Q: This site sets a mixed chemical problem. A binder has to cover greasy helix surface, pair with the backbone of a strand, and satisfy histidine, arginine and aspartate side chains close by. The target is a carboxylesterase-family protein from Musa, possibly just one domain of it, and the binder is a 93-residue minibinder.
Target sequence: MDPDTEVEHDLSAFLRIYKSGRVERLLGTEVLPAGTDPATGVASKDVLCNPDAGLWVRLYLPNLAGCTPDKRLPVVVYFHGGSFTVETATSPTYHNYFNSLVAAACVLAVSVNFRRPPEHPLPAAYEDSLAAVRWVTETGEAWIAERGDLGRVFLDGDSAGGNIAHQVALRAGRRFWAAER
Starting binder: MAIRLPLDDDVILFIVPDGDKVEVEVFDEDDIVVEVDYDVDDDAVVVESPDGSITVEVRPVDNDPDGPFVQIVVNRRNPNGFLTQHVLVYLLR

Predicted complex (target, then binder):
Amino acid sequence: MDPDTEVEHDLSAFLRIYKSGRVERLLGTEVLPAGTDPATGVASKDVLCNPDAGLWVRLYLPNLAGCTPDKRLPVVVYFHGGSFTVETATSPTYHNYFNSLVAAACVLAVSVNFRRPPEHPLPAAYEDSLAAVRWVTETGEAWIAERGDLGRVFLDGDSAGGNIAHQVALRAGRRFWAAER
Amino acid sequence: MAIRLPLDDDVILFIVPDGDKVEVEVFDEDDIVVEVDYDVDDDAVVVESPDGSITVEVRPVDNDPDGPFVQIVVNRRNPNGFLTQHVLVYLLR
Repeated sequence: MDPDTEVEHDLSAFLRIYKSGRVERLLGTEVLPAGTDPATGVASKDVLCNPDAGLWVRLYLPNLAGCTPDKRLPVVVYFHGGSFTVETATSPTYHNYFNSLVAAACVLAVSVNFRRPPEHPLPAAYEDSLAAVRWVTETGEAWIAERGDLGRVFLDGDSAGGNIAHQVALRAGRRFWAAER
Repeated sequence: MAIRLPLDDDVILFIVPDGDKVEVEVFDEDDIVVEVDYDVDDDAVVVESPDGSITVEVRPVDNDPDGPFVQIVVNRRNPNGFLTQHVLVYLLR
């Protein structure tokens, strides 16, 4: 009896957990690379926020020639849906959405690749997401430092990601955003 | 400064912050279907579109007097029964 092929838990259309502890996701596994989207001109790149935890984000920058004369952009930090456990920052649903969103809204988007259960039970997703928001406010990353308006930061998400946005705002509190440093 | 966020192909969220106030508008296929004028000193506000398919809730997250987070929740029921929810959190000022 091989524990790496014998199922212990089956969460239907989402994932399987084997007796070895191996997790096989059945949904949200496709990856699209970062780069420049030819349809919109939006550029994206993956940036490592915390190498020790493996926390990274995908940044999206619009073609600035198509935006208003204001040189700095609102910053949207986004937490993807997928019931906390499926999808990633690289998933086609979110990658394609951000190319469209960023082009249309002229925002700098930060799509957070948070750790997911069951490998990383909650609160890991909340901790990673808060760390990503802190990183956005403190980073010297070129797109954010040169193009981001840190006076206009939005937290945004859908489904499970919406829960993350709410929880991150609570944990951040005014100390995170206060002008007093 | 106004912010225009496409939530999907048909639904656009339009946010105009102004000090302690925020105006929230939701467009469905070019029609304004929800319009909220919210003051951060107020309690939460829930507004539905005329057909009930879109609900917007605006509330303070932590009632911080120095510029609270404003949470905007947009719920949409598509004609086929599919539900979508979008949560936006914004720090006023």
How far can we trust what follows?

A: As far as modelling goes. The structures are computed, and so is every verdict on binding; nobody has measured any of it. The starting binder is the first parent, and a variant replaces it only if predicted to bind better.

Q: First round: L5I, on a strand. Leu5 only grazes the target's Leu101 and Ala105. Predicted verdict on L5I?

A: Detrimental, so the parent stays. The variant has no pose reliable enough to read contacts from. Isoleucine is as greasy as leucine but branches differently, so shape may be the issue.

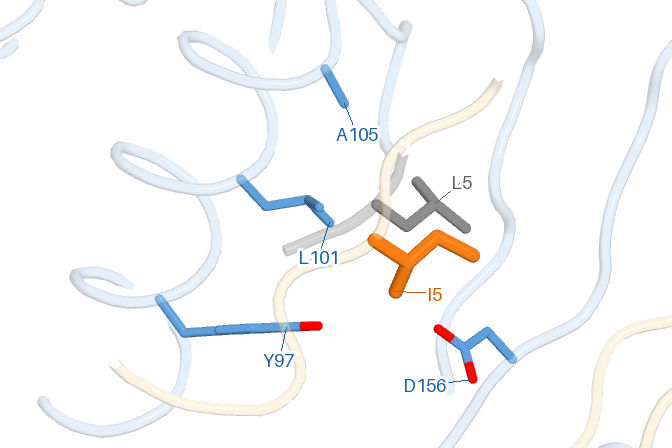
Close-up of L5I, old side chain gray, new one orange, and target residues Tyr97, Leu101, Ala105 and Asp156 blue. These views use one predicted model apiece and draw its polar contacts as dashes; some don't hold up in repeat predictions, and the text doesn't count them.

Q: Next, R4A/V61F/F69Y/V89L. Arg4 brushes the target's Ala105, Val61 sits against Leu170, and Phe69 covers Ala169, Gly173 and Trp177. Val89 pairs backbone to backbone with Leu155 and packs against Ala165 and Ala169. Is this variant predicted to strengthen or weaken binding to the target?

A: Predicted to weaken it; the parent is kept. Again the pose is too uncertain to show which contacts survive. The much larger phenylalanine at 61 may crowd the helix, but four swaps together can't be told apart.

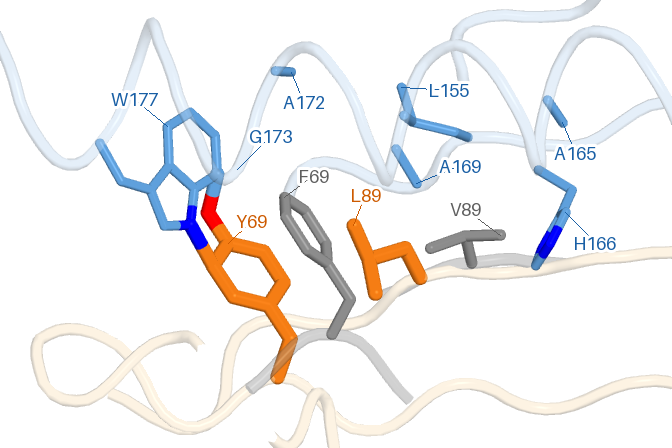
Close-up of V89L and F69Y with target residues Leu155, Ala165, His166, Ala169, Ala172, Gly173 and Trp177.

Q: Now V61T/Y90E. Val61 still lies on the target's Leu170, and Tyr90, on the last strand, packs against Phe154. Could you give me your predicted verdict: a help, a hindrance, or neither for binding?

A: A hindrance, by prediction, and the parent is unchanged. No dependable pose emerges. Both swaps add polarity beside greasy target residues, and a charged glutamate facing Phe154 is a plausible problem, though the pair isn't separated.

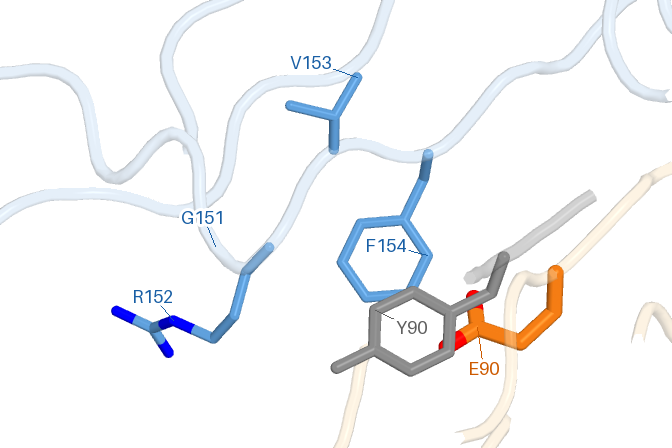
Close-up of Y90E with target residues Gly151, Arg152, Val153 and Phe154.

Q: P6S/D64E comes next. Pro6 hydrogen-bonds through its backbone to the target's Tyr97, while Asp64, in a loop, forms a salt bridge with Arg174. Is the variant predicted to be the better binder here?

A: No, predicted worse, and the parent holds. The pose is unreliable, so the contacts don't explain why. Glutamate keeps aspartate's charge, which leaves charge loss an unlikely cause.

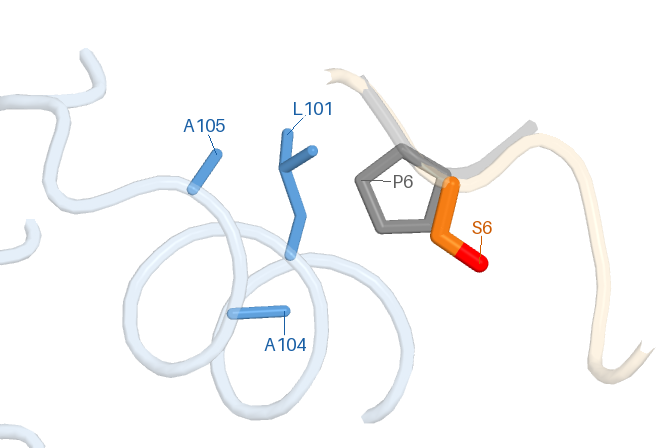
Close-up of P6S, laid onto the earlier design's pose, with target residues Leu101, Ala104 and Ala105.

Q: What would you expect if D64E/P65D were applied to the parent? Asp64 has that salt bridge to the target's Arg174; Pro65 has no lasting contact.

A: Expect stronger binding, probably; this becomes the parent. Oddly, neither new residue holds a steady contact, and the salt bridge is gone. The modelled gains lie elsewhere: Asp66 packs on the target's Gly173, and Gln85 pairs backbone to backbone with Ser159. Added negative charge near Arg174 may help, but the contacts don't prove it.

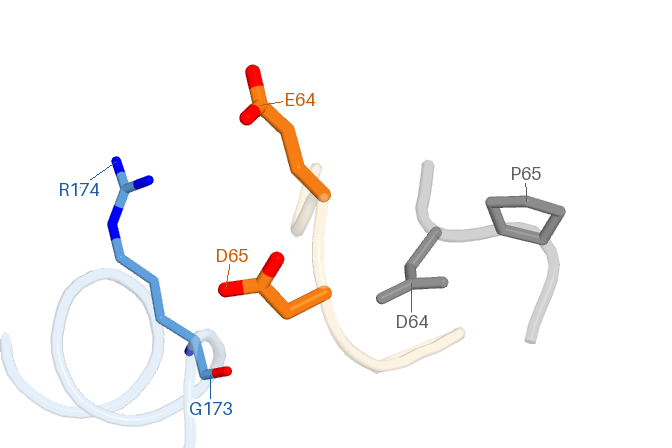
Close-up of D64E and P65D, the old binder laid onto the new pose, with target residues Gly173 and Arg174.

Q: On that parent, V89I/Y90F. Val89 pairs with the backbone of the target's Leu155 and packs on Ala169; Tyr90 packs on Phe154. Is this variant predicted to bind less well than the parent?

A: No; better binding is anticipated, and it becomes the parent. Ile89 keeps the backbone pairing and now covers the target's Ala165, His166 and Ala169. Phe90 stays on Phe154. Extra greasy surface at 89 is the likelier reason, though the swaps came together.

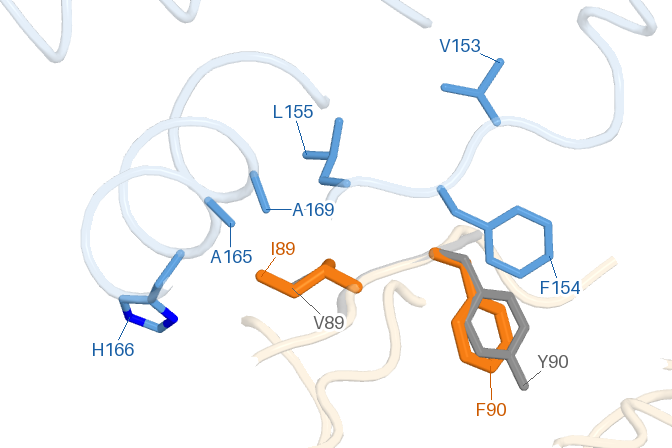
Close-up of V89I and Y90F with target residues Val153, Phe154, Leu155, Ala165, His166 and Ala169.

Q: P6L/D62W. Pro6 bonds through its backbone to the target's Tyr97 and packs on Leu101; Asp62 grazes Leu170. Predicted verdict on the pair?

A: Detrimental, so the parent stays. Leu6 keeps the backbone bond but loses Leu101, and Trp62 finds no steady partner. Arg4 does gain a hydrogen bond to the backbone of the target's Ala104. A large, greasy tryptophan without a partner may be a cost.

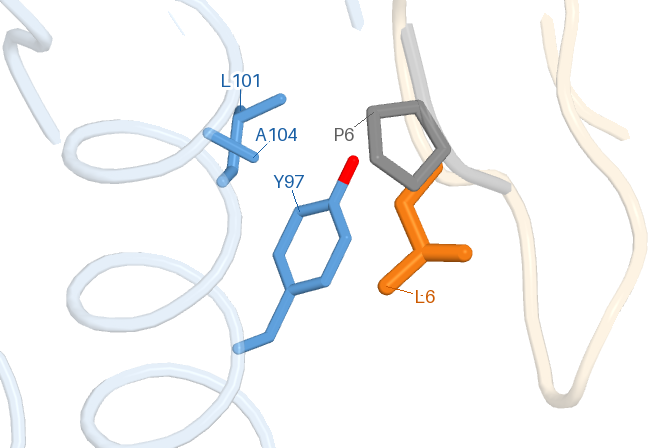
Close-up of P6L with target residues Tyr97, Leu101 and Ala104.

Q: A single swap now: V87T. Val87 pairs backbone to backbone with the target's Gly157 and packs on Gly162. Is the variant predicted to strengthen or weaken binding?

A: Predicted to strengthen it, and it becomes the parent. Thr87 keeps both contacts. Meanwhile, Asn63 gains a hydrogen bond to the backbone of the target's Ala169 and packs on Gly173. Threonine is close to valine in size, which fits the preserved contacts, but they don't clearly explain the gain.

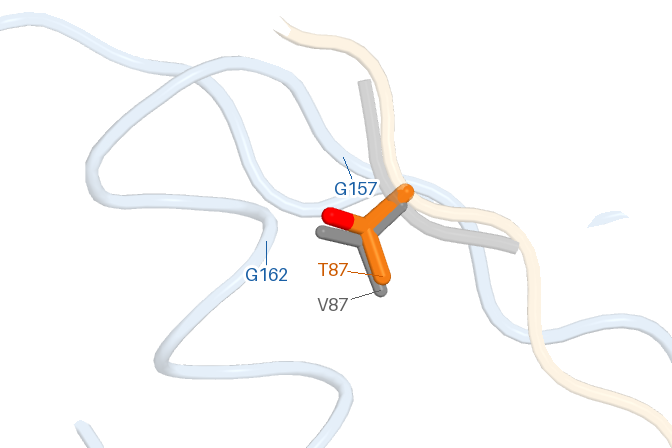
Close-up of V87T with target residues Gly157 and Gly162.

Q: P6E/L7Y/H86I/T87H. Pro6 still holds the target's Tyr97 and Leu101, and Leu7 lightly touches Tyr97. His86 hydrogen-bonds to Asp156 and packs on Tyr78; Thr87 pairs with Gly157 and sits on Gly162. A help, a hindrance, or neither, by prediction?

A: A serious hindrance: predicted binding is far weaker, and the parent stays. No trustworthy pose remains. Isoleucine can't hydrogen-bond to Asp156 through its side chain, and histidine is bulky for a spot beside glycine; either could contribute.

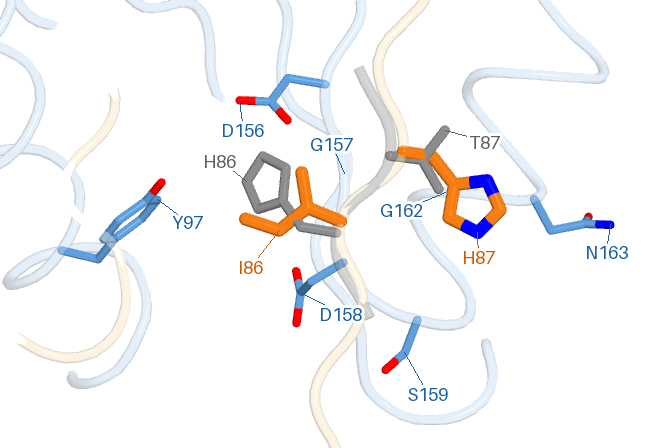
Close-up of T87H and H86I, laid onto the earlier design's pose, with target residues Tyr97, Asp156, Gly157, Asp158, Ser159, Gly162 and Asn163.

Q: I3M/V61G/Q85K/F90V. Ile3 packs on the target's Pro74 and Phe154, Val61 on His166 and Leu170, and Phe90 on Phe154. Gln85 pairs with the backbone of Ser159. Is this predicted to be the better binder?

A: No, predicted worse; the parent is retained. Met3 trades Pro74 for Val107, Lys85 keeps its backbone pairing, and Val90 stays on Phe154. Gly61 touches nothing steadily, and Gln71 loses its hydrogen bond to the target's His166, although Phe69 gains packing on His166, Ala169 and Leu170. Lost side-chain contact at 61 is one plausible cause among four swaps.

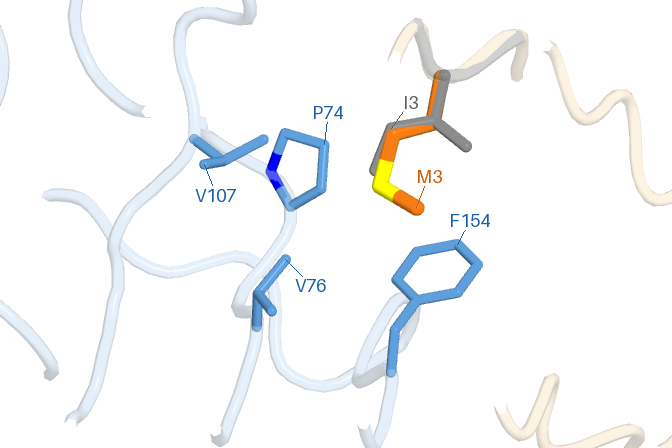
Close-up of I3M with target residues Pro74, Val76, Val107 and Phe154.

Q: What would you expect from V61E/G67D/Q71M/L91F? Val61 packs on the target's His166 and Leu170, and Gln71 hydrogen-bonds to His166. Gly67 and Leu91 have no steady contact.

A: Expect stronger binding, probably, and a new parent. Glu61 hydrogen-bonds to the target's His166, Met71 packs on the same histidine, and Phe91 covers Ala169 and Phe176. Asp67 only skims Gly173 and Arg174. Glu64 also pairs with the backbone of Leu170. An acid for the histidine and an aromatic ring for Phe176 look like good matches, but the swaps share the credit.

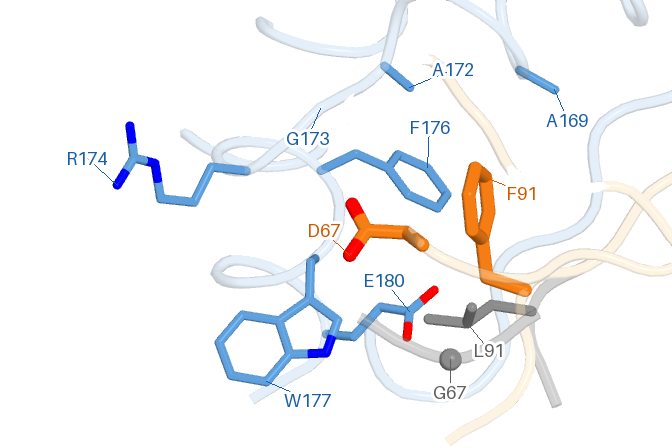
Close-up of L91F and G67D with target residues Ala169, Ala172, Gly173, Arg174, Phe176, Trp177 and Glu180.

Q: M1L/F69M/H86K/L88W. Met1 packs on the target's Arg152, and Phe69 on His166, Ala169 and Leu170. His86 bonds to Asp156 and packs on Tyr78; Leu88 packs on Phe154 and Asp156. Is this variant predicted to bind the target less well than the parent?

A: Yes, predicted far worse, so the parent stands. Leu1 loses Arg152, and Met69 keeps only Ala169. Lys86 turns to the target's Tyr97 and Asp158, while Trp88 bonds to Asp156 but leaves Phe154. Glu64 also loses Leu170. The likely cause is lost greasy contact, spread over several positions.

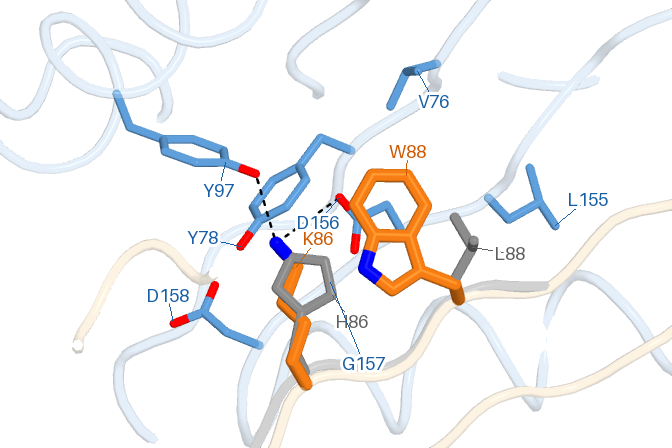
Close-up of H86K and L88W with target residues Val76, Tyr78, Tyr97, Leu155, Asp156, Gly157 and Asp158.

Q: D8P, alone. Asp8 has no steady contact with the target. Predicted verdict?

A: Neutral, so the parent isn't replaced. Pro8 does pack on the target's Tyr97, yet that appears to add little, perhaps because the new contact is small.

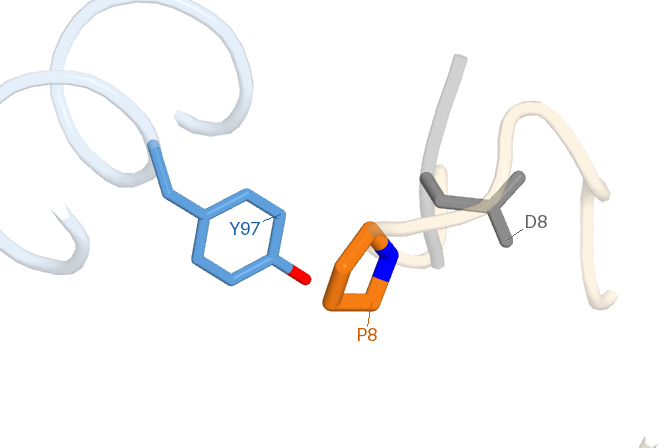
Close-up of D8P with target residue Tyr97.

Q: E61Q/M71Y. Glu61 hydrogen-bonds to the target's His166, and Met71 packs on it. Is the variant predicted to strengthen or weaken binding?

A: Predicted to weaken it greatly; the parent is kept. Gln61 shifts to the target's Leu170 and drops the histidine bond, while Tyr71 stays on His166. Glu64 loses Leu170 and Arg171, though Asp66 gains Gly173 and Arg174. Losing the acid's charge beside His166 may matter, but Tyr71 can't be excluded.

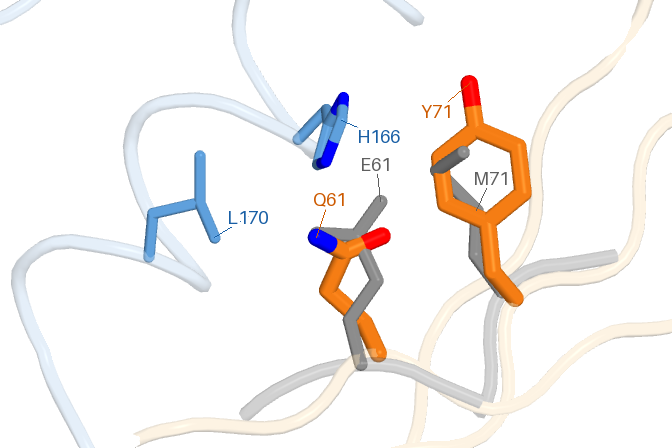
Close-up of E61Q and M71Y with target residues His166 and Leu170.

Q: E61Q/E64S/L88F/F91L. Glu61 bonds to the target's His166; Glu64 pairs with Leu170's backbone and packs on Leu170 and Arg171. Leu88 covers Phe154 and Asp156, and Phe91 covers Ala169 and Phe176. Your predicted verdict: help, hindrance, or neither?

A: A hindrance, and the parent stays. Gln61 keeps the histidine bond this time, Ser64 stays paired with Leu170, and Phe88 keeps both contacts. Leu91, however, swaps Ala169 and Phe176 for Trp177. Losing the aromatic ring at 91 is a reasonable suspect, as is losing two negative charges.

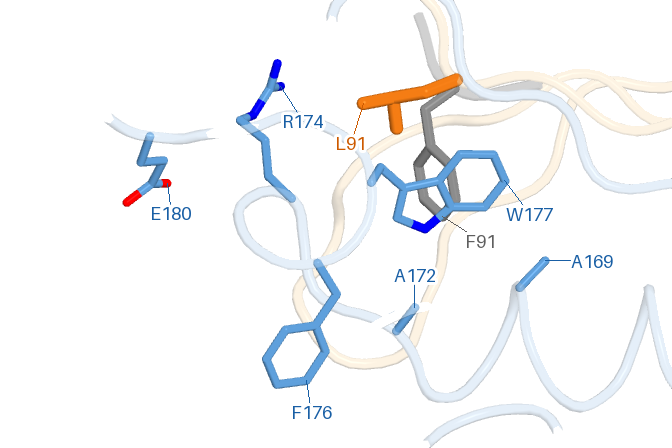
Close-up of F91L with target residues Ala169, Ala172, Arg174, Phe176, Trp177 and Glu180.

Q: So which design finishes as the best?

A: The one that took on V61E/G67D/Q71M/L91F, on top of D64E/P65D, V89I/Y90F and V87T. It is predicted to bind far better than the starting binder.
Final binder: MAIRLPLDDDVILFIVPDGDKVEVEVFDEDDIVVEVDYDVDDDAVVVESPDGSITVEVRPEDNEDDDPFVMIVVNRRNPNGFLTQHTLIFFLR

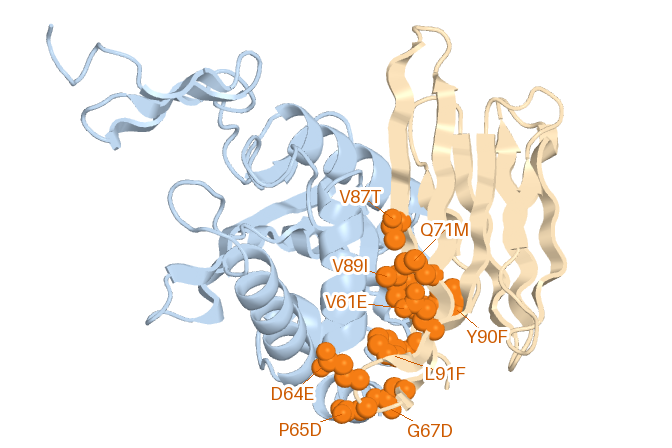
The whole final complex, target pale blue and binder pale orange, with side chains that differ from the start as orange spheres.

Q: What does this target want from a binder, then?

A: The predictions favor a last strand, 85 to 91, that pairs with the target's backbone from Leu155 to Ser159. Along it, they favor histidine at 86 for Asp156, small threonine at 87, leucine at 88, isoleucine at 89 against the helix, and phenylalanine at 90 and 91 for Phe154 and Phe176. Only threonine's gain was isolated.

On the neighbouring strands, they favor phenylalanine at 69 and methionine at 71 for greasy cover, with glutamate at 61 facing His166. At 61, every variant with phenylalanine, threonine, glycine or glutamine fared worse, always alongside other swaps. Glutamate at 64 suits the stretch around Leu170 and Arg171. At the other edge, keep Leu5, whose swap to isoleucine failed alone, and Pro6, which was never improved upon.

What to avoid, with less certainty because the swaps were combined: charge facing Phe154, bulk beside Gly157 and Gly162, and loss of the histidine at 86. A new contact isn't enough by itself, as proline at 8 shows.